Designing a minibinder against a PaaI family thioesterase

The target is a PaaI family thioesterase from a Rhodocyclaceae bacterium, possibly one domain of the full protein. The site consists of an exposed strand, the loop after it, and a neighboring helix that begins with several glycines.

Target sequence: MHLIRASMPVIEHGRTEIHVPHWDGVEQQHGFVHGGVVGMIADSAAGYAAMTVVPATASVLTVEYKMNLVAPADGEKLIARGSVLRPGRTLIVTRAEVFAVTDTRETLCALMQQTIMVMHGKAEK

Starting binder, 67 residues: MRFEVLDDDGNVIITVDVEAIDGDPRLASVTVSVVDPEQFPGTPEELRMLMNAAFDFAVREFREANQ

This is the structural model for those sequences.
């Protein structure tokens, strides 16, 4: 997370925010933010949101997501907002929204719905 | 357009489907799926890294193919 200078200023029950400033290390050629960065912060925001609603002994595993890339990810920073839509013992459904921020204006650039499997008491560490 | 991530034995472990929204390849609908998550030999974090890499690769290739 530090490689892209991401921070997570909001961590609440079932809700997270991840902020990433726009700098050279997150850009592709021609000034666009890497699509991989958008995907990574959306997945992380949703995954951490899911972690806030499961027991401390459980882990989560993303098994499927659909992401709609609906605008270029350009701006002074990106904000990924993750939320739990449906908590559950074995499956959690989450949403993440990624916004490009310029001045005070936020533009939605990606929207994701994610299916997460809850791994209870696995021997794996 | 569909992409597949294979394990060392040639089994598909991740699929990525990419389609343009409104015919504009900069606007895409991307579905990433793990074929059999209980059979993945690595950690959940390793799977997330593979899914994110597959996502990035598929979007790059899709955009290049559609200019």
């Amino acid at each position: 997370m530090h490689l892209i200078r991401a921070s997570m200023p909001v961590i609440e029950h079932g809700r997270t925010e991840i902020h990433v400033p726009h700098w050279d290390g997150v850009e592709q050629q021609h000034g666009f933010v890497h699509g991989g960065v958008v995907g990574m912060i959306a997945d992380s925001a949703a995954g951490y949101a899911a972690m806030t609603v499961v027991p401390a002994t459980a882990s989560v595993l993303t098994v499927e997501y659909k992401m709609n890339l609906v605008a270029p990810a350009d701006g002074e920073k990106l904000i990924a907002r993750g939320s739990v839509l449906r908590p559950g013992r074995t499956l959690i459904v989450t949403r993440a929204e990624v916004f490009a921020v310029t001045d005070t204006r936020e533009t939605l650039c990606a929207l994701m719905q994610q299916t997460i499997m809850v791994m209870h008491g696995k021997a794996e560490k | 357009m569909r992409f597949e991530v294979l394990d060392d034995d040639g089994n598909v472990i991740i699929t990525v489907d990419v389609e343009a929204i409104d015919g504009d390849p900069r606007l895409a609908s991307v579905t990433v799926s793990v074929v059999d998550p209980e059979q993945f030999p690595g950690t959940p974090e390793e799977l997330r890294m593979l899914m994110n890499a597959a996502f990035d690769f598929a979007v790059r290739e899709f955009r290049e193919a559609n200019q």

Every structure and every verdict on binding here is computed rather than measured.

The binder's third strand pairs with the target strand through backbone hydrogen bonds from binder positions 28, 30, 32 and 34, while its helix lies across the adjoining surface. Each trial alters the incumbent, the best design so far, and its changes carry forward only if the prediction improves.

Trial 1 makes L27F and S33R. In a binder loop, Leu27 touches target Val70, while Ser33 on the strand grazes target Val63 and Glu64. The pair is predicted to bind better and is kept. Phe27 spreads across target Leu69, Val70, Ala71 and Pro72, and Arg33 lies against target Glu64. Broader nonpolar contact and complementary charge could each contribute.

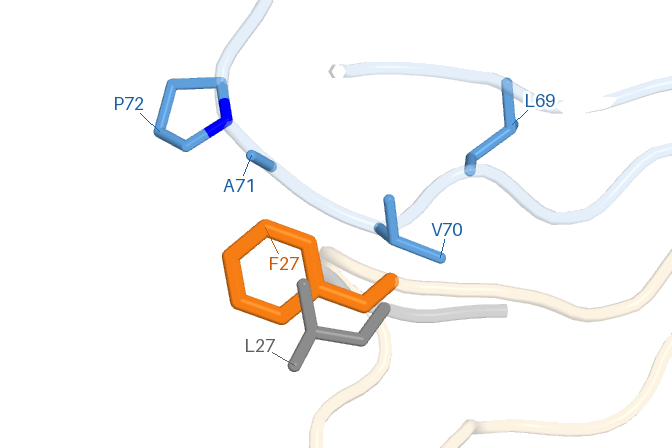
L27F beside target Leu69, Val70, Ala71 and Pro72, with the old side chain gray, the new one orange and target residues blue. Here and below, any dashes link polar atoms that lie close in one sampled model; the description keeps to bonds found in a majority of the models.

Trial 2 makes T31E on the strand, where the threonine brushes target Tyr65 and Lys66. The prediction is about the same, so Thr31 stays. The glutamate sits near target Glu64, and the like charges may cancel any benefit of a longer side chain.

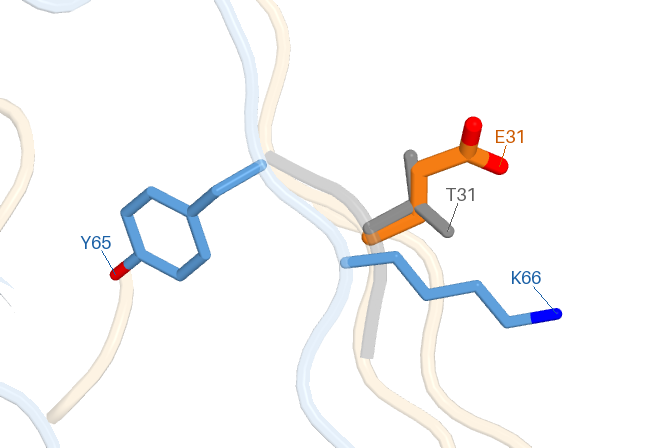
T31E beside target Tyr65 and Lys66.

Trial 3 makes L47A, shortening a helix residue that rests on target Leu61. The calculation favors it, and it joins the incumbent. Ala47 hardly reaches Leu61, but binder Glu38, Asn52 and Phe55 gain contacts with target Met117, Met40 and Gly36, respectively. Less bulk may let the helix settle more comfortably.

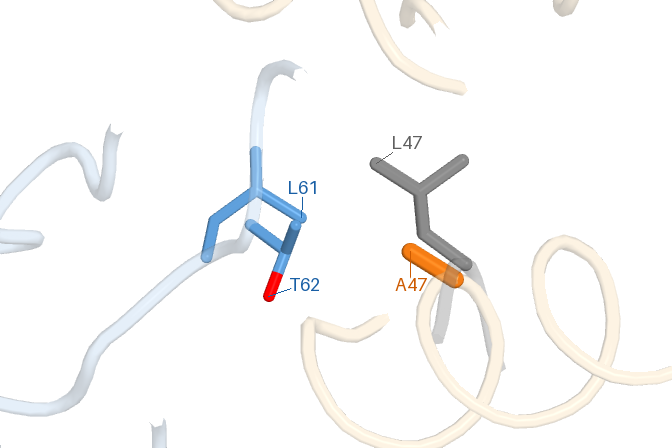
L47A beside target Leu61 and Thr62.

Trial 4 combines N52A and F55Y in the helix. Asn52 touches target Met40, and Phe55 sits among target Gly36, Gly39, Tyr65, Met67 and Leu69. This design is predicted to bind far worse. Ala52 has no lasting contact, and both Tyr55 and binder Val59 lose target Leu69. Glycines leave room for a ring to approach a helix closely, and an added hydroxyl may suit that snug space poorly, though either change could be responsible.

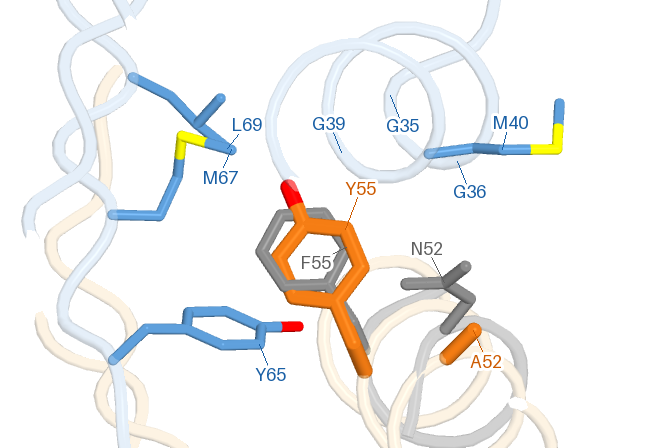
N52A and F55Y with target residues including Gly36, Met40, Tyr65 and Leu69.

Trial 5 reverses a helix charge with R60E. In the incumbent, the arginine only skims target His34. The calculation shows no clear preference, and Arg60 remains. Glutamate makes equally faint contact, which may be why the charge matters little.

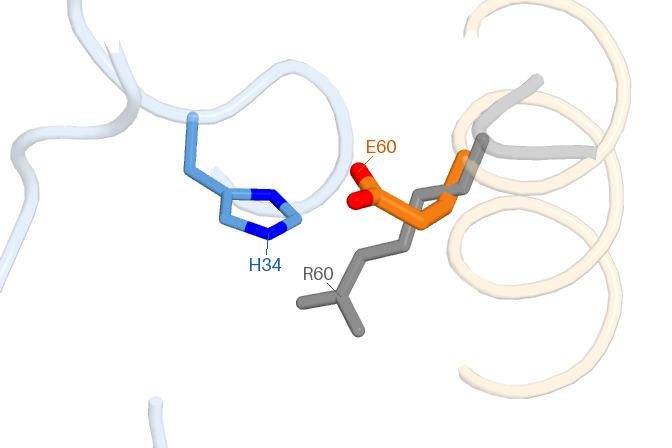
R60E beside target His34.

Trial 6 makes F55Y alone, at the ring lodged between the target's glycines and strand. It is predicted to bind worse. Tyr55 retains target Gly39, Tyr65 and Met67 but loses Gly36 and Leu69, and binder Asn52 leaves target Met40. The hydroxyl thus carries a cost of its own, perhaps from crowding or burial of a polar group. The larger drop in trial 4 suggests that N52A adds to it.

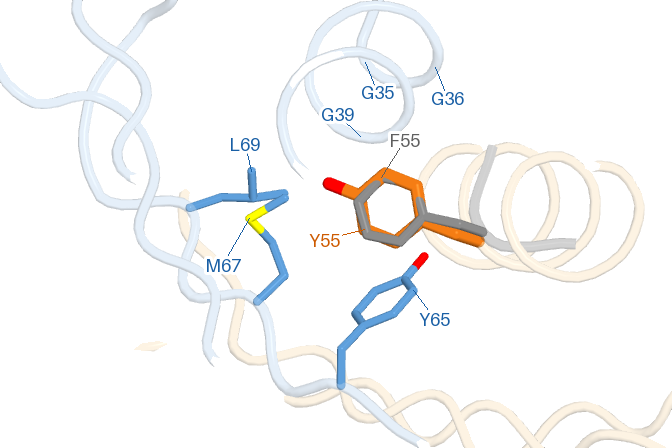
F55Y with the target's glycines, Tyr65, Met67 and Leu69.

Trial 7 pairs I21T with S29L. Both old residues meet target Asn68, Ile21 by contact from a loop and Ser29 by a hydrogen bond from the strand. The pair is disfavored by the calculation. Thr21 makes no stable contact, and Leu29 lies against target Lys66 instead. Giving up both interactions with Asn68 is a plausible cause.

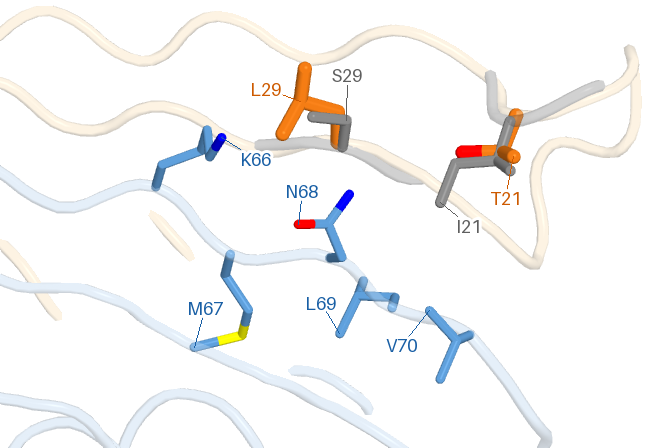
I21T and S29L along target Lys66 through Val70.

Trial 8 makes R48Q and F55I in the helix. Arg48 lies against target Asp43, and Phe55 spans the target's helix and strand. Predicted binding is far worse. Gln48 hydrogen-bonds to target Ser44, and Ile55 keeps only target Tyr65. New contacts from binder Ser29 and Val30 to target Lys66 and Met67 do not compensate. A short, branched side chain probably fills the ring's space poorly, and the lost charge may also matter.

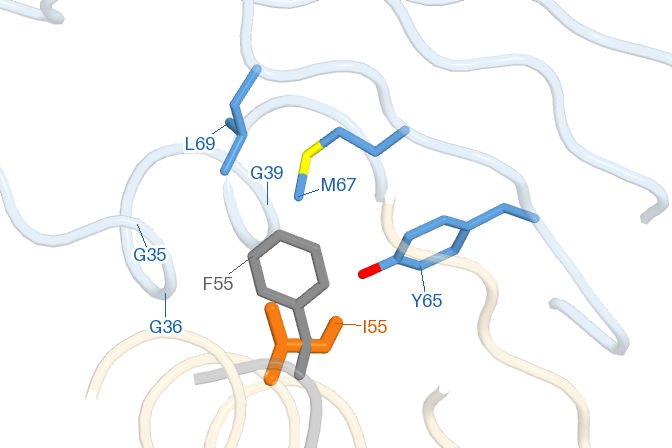
F55I with the target's glycines, Tyr65, Met67 and Leu69.

Trial 9 enlarges two strand residues with A28V and V34L. Their backbones bond to target Leu69 and Val63, respectively, and Val34 also nestles against Val63. The design is predicted to bind better and becomes the incumbent. Both backbone bonds persist, while Val28 adds side-chain contact with Leu69 and Leu34 reaches target Leu61. Binder Arg60 bonds to target His34, although binder Met51 and Val59 lose target Tyr65 and Leu69. Added nonpolar contact at the ends of the strand is the likely benefit.

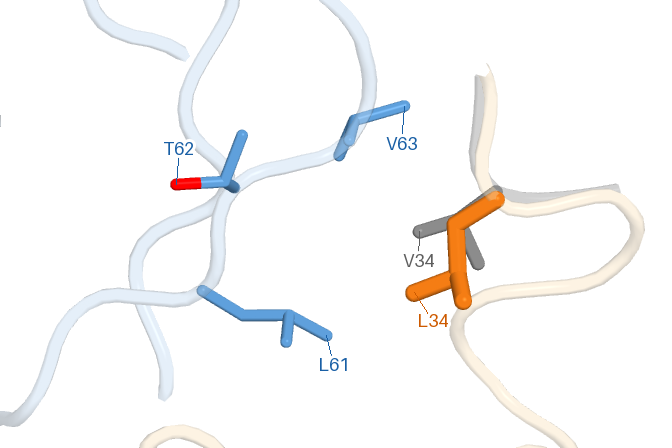
V34L beside target Leu61, Thr62 and Val63.

Trial 10 makes S29T and T31Q on the strand. Ser29 hydrogen-bonds to target Asn68, and Thr31 lightly meets target Tyr65 and Lys66. The prediction hardly moves, and neither is kept. Thr29 preserves the bond and both new residues touch Lys66. These gains may be offset as binder Arg33 loses its salt bridge to target Glu64, and Arg60 its bond to target His34.

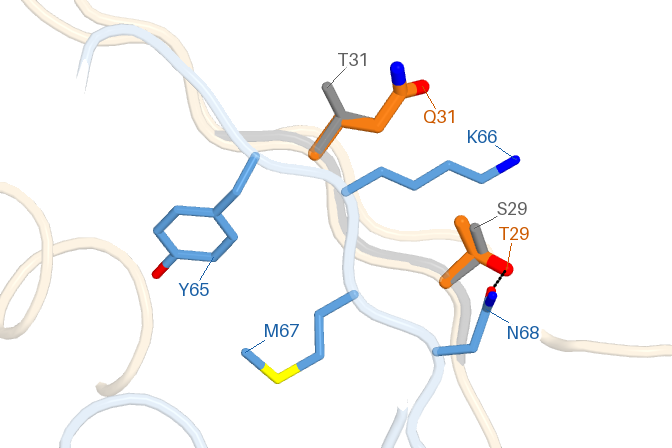
S29T and T31Q along target Tyr65 through Asn68.

Trial 11 makes P37Y, replacing a loop proline that contacts target Val63. The calculation disfavors it. Tyr37 touches more of the target, adding Leu61 and Met117, and binder Val59 regains target Leu69, but Phe55 loses target Gly36. The contacts alone do not explain the result; proline's rigidity may help shape this loop.

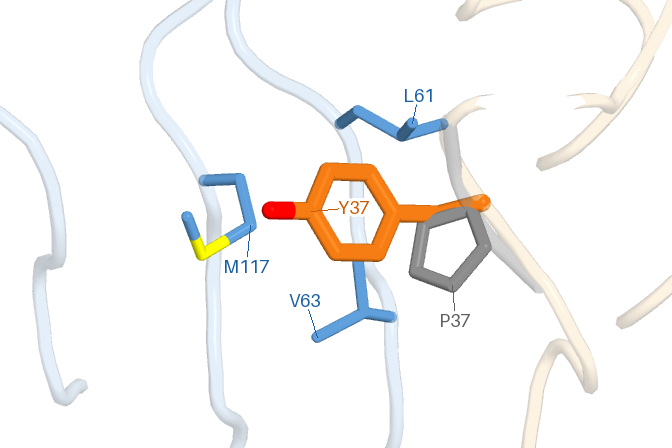
P37Y beside target Leu61, Val63 and Met117.

Trial 12 combines P37S and R48Q. Pro37 rests on target Val63, and Arg48 now forms a salt bridge with target Asp43. The combination is predicted to bind worse. Ser37 still touches Val63, while Gln48 offers Asp43 a neutral hydrogen bond. A looser loop, the missing charge pair, or both could account for it.

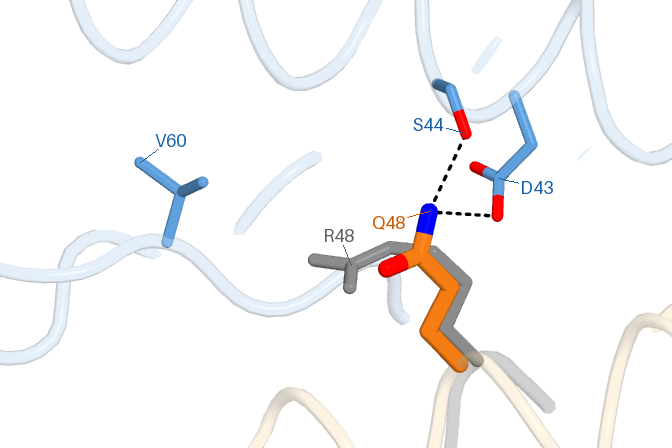
R48Q beside target Asp43, Ser44 and Val60.

Trial 13 makes M51L and F55M in the helix, where Met51 touches target Thr62 and Phe55 lies against the target's glycines and strand. The design comes out roughly level, and the incumbent stands. Leu51 keeps Thr62, Met55 keeps all the ring's partners except target Leu69, and binder Asn52 gains a hydrogen bond to target Tyr65. Flexible, nonpolar methionine seems able to follow the same surface.

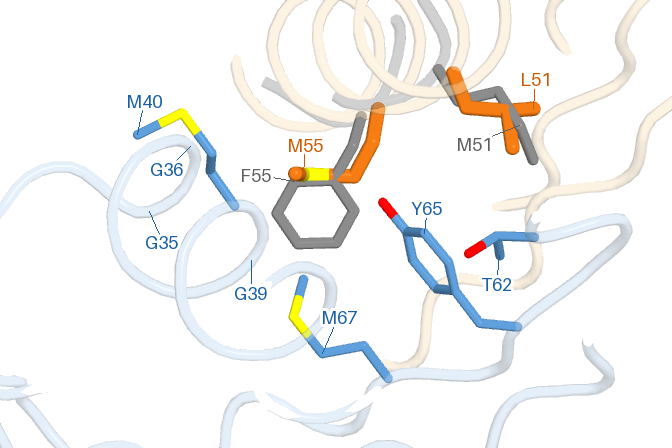
M51L and F55M with target residues including Gly36, Gly39, Thr62, Tyr65 and Met67.

Trial 14 makes V30I and E38M. On the strand, Val30 shares a backbone bond with target Met67, and in a loop, Glu38 grazes target Met117. The pair is disfavored by the calculation. Ile30 keeps the bond and reaches target Leu69, and Met38 settles against Met117, but binder Phe27 loses target Leu69, Ala71 and Pro72. The larger strand residue may displace that ring, though its effect is not isolated.

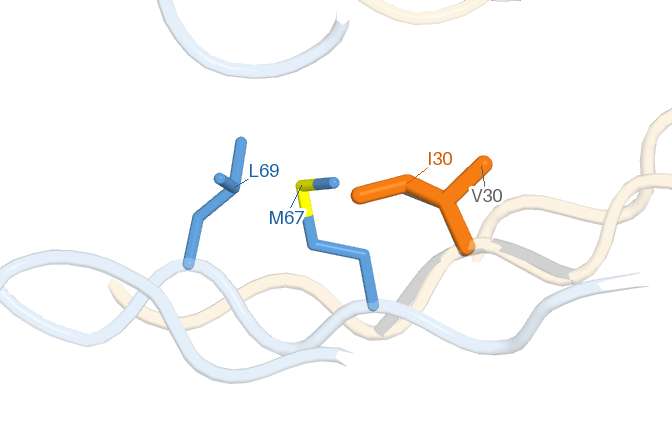
V30I beside target Met67 and Leu69.

Trial 15 pairs V28F on the strand with F55Y in the helix, where both old side chains touch target Leu69. The result is predicted to bind worse. Phe28 gains no new partner, and Tyr55 again loses target Gly36 and Leu69. Binder Met51 regains target Tyr65, but the hydrogen bonds to target Asn68 and His34 disappear. The tyrosine could explain the decline alone, so the effect of V28F is uncertain.

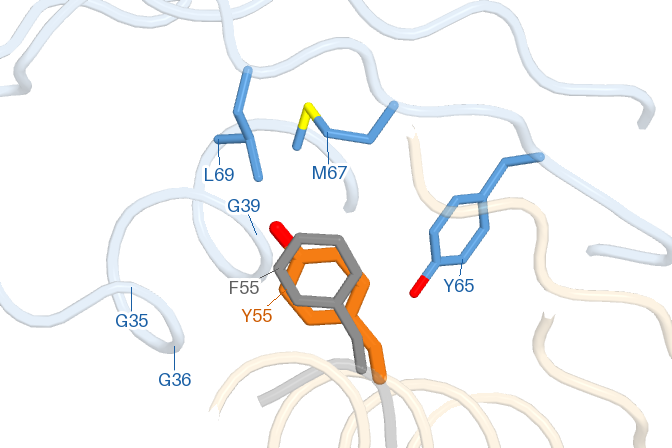
F55Y amid target Gly35, Gly36, Gly39, Tyr65, Met67 and Leu69.

Trial 16 makes R63I late in the helix, where the arginine just reaches target Leu69. Predicted binding is essentially unchanged, and Arg63 stays. The isoleucine finds no consistent partner, suggesting that this position is peripheral.

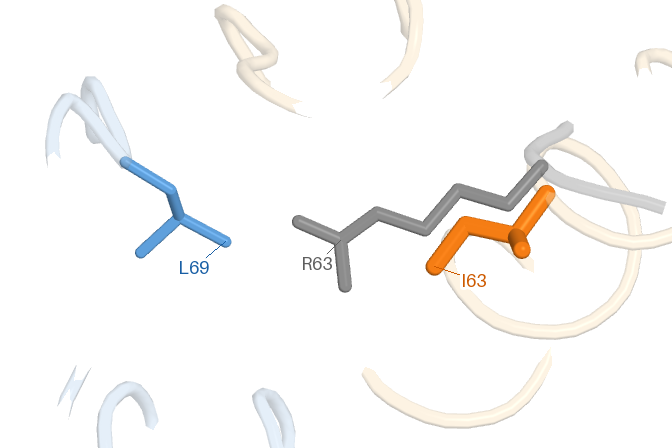
R63I near target Leu69.

Trial 17 makes M51F and F55L in the helix. Met51 contacts target Thr62, and Phe55 covers the target from Gly36 across to Leu69. The calculation rates this about equal to the incumbent, which is retained. Leu55 touches only target Gly39 and Met67, while Phe51 extends along target Thr62 through Tyr65. One position may recover what the other gives up.

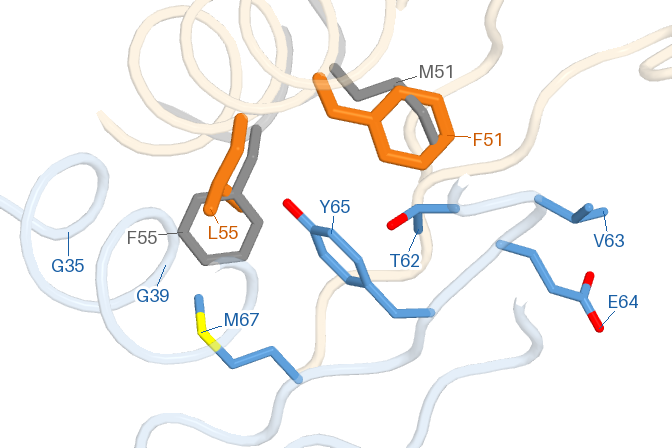
M51F and F55L with target residues including Gly39, Thr62, Tyr65 and Met67.

The best design is the one from trial 9, carrying L27F, A28V, S33R, V34L and L47A. It is predicted to bind far better than the start, and its interface is modelled with confidence.

Final sequence: MRFEVLDDDGNVIITVDVEAIDGDPRFVSVTVRLVDPEQFPGTPEEARMLMNAAFDFAVREFREANQ

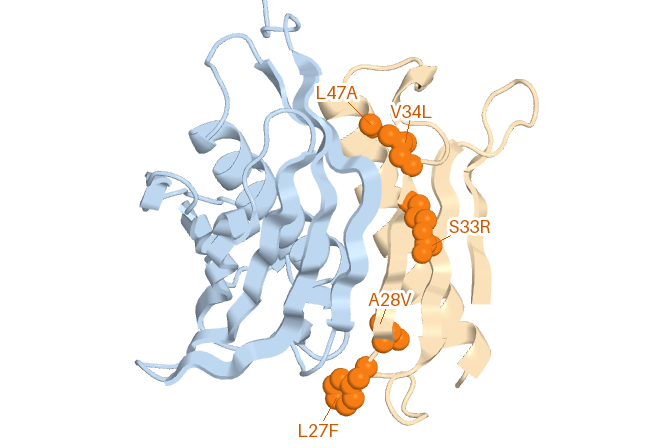
The final complex, with the target pale blue, the binder pale orange and side chains that differ from the start as orange spheres.

The predictions favor a binder strand whose positions 28, 30, 32 and 34 pair with target Leu69, Met67, Tyr65 and Val63, with nonpolar Phe27, Val28 and Leu34 covering the ends. The favored polar contacts are a small hydroxyl side chain at binder position 29 for target Asn68, and arginines at 33 and 48 for target Glu64 and Asp43. These side-chain preferences come from paired changes, so their individual shares are unknown.

On the binder helix, the calculation favors a small residue at 47, Asn52 against target Met40, and a nonpolar side chain at 55 that fits beside the target's glycines. Phenylalanine covers that surface most fully, though methionine or leucine is tolerated alongside a change at 51. The predictions argue against tyrosine at 55, isoleucine there combined with loss of Arg48, replacing Pro37, and adding bulk at the expense of existing contacts.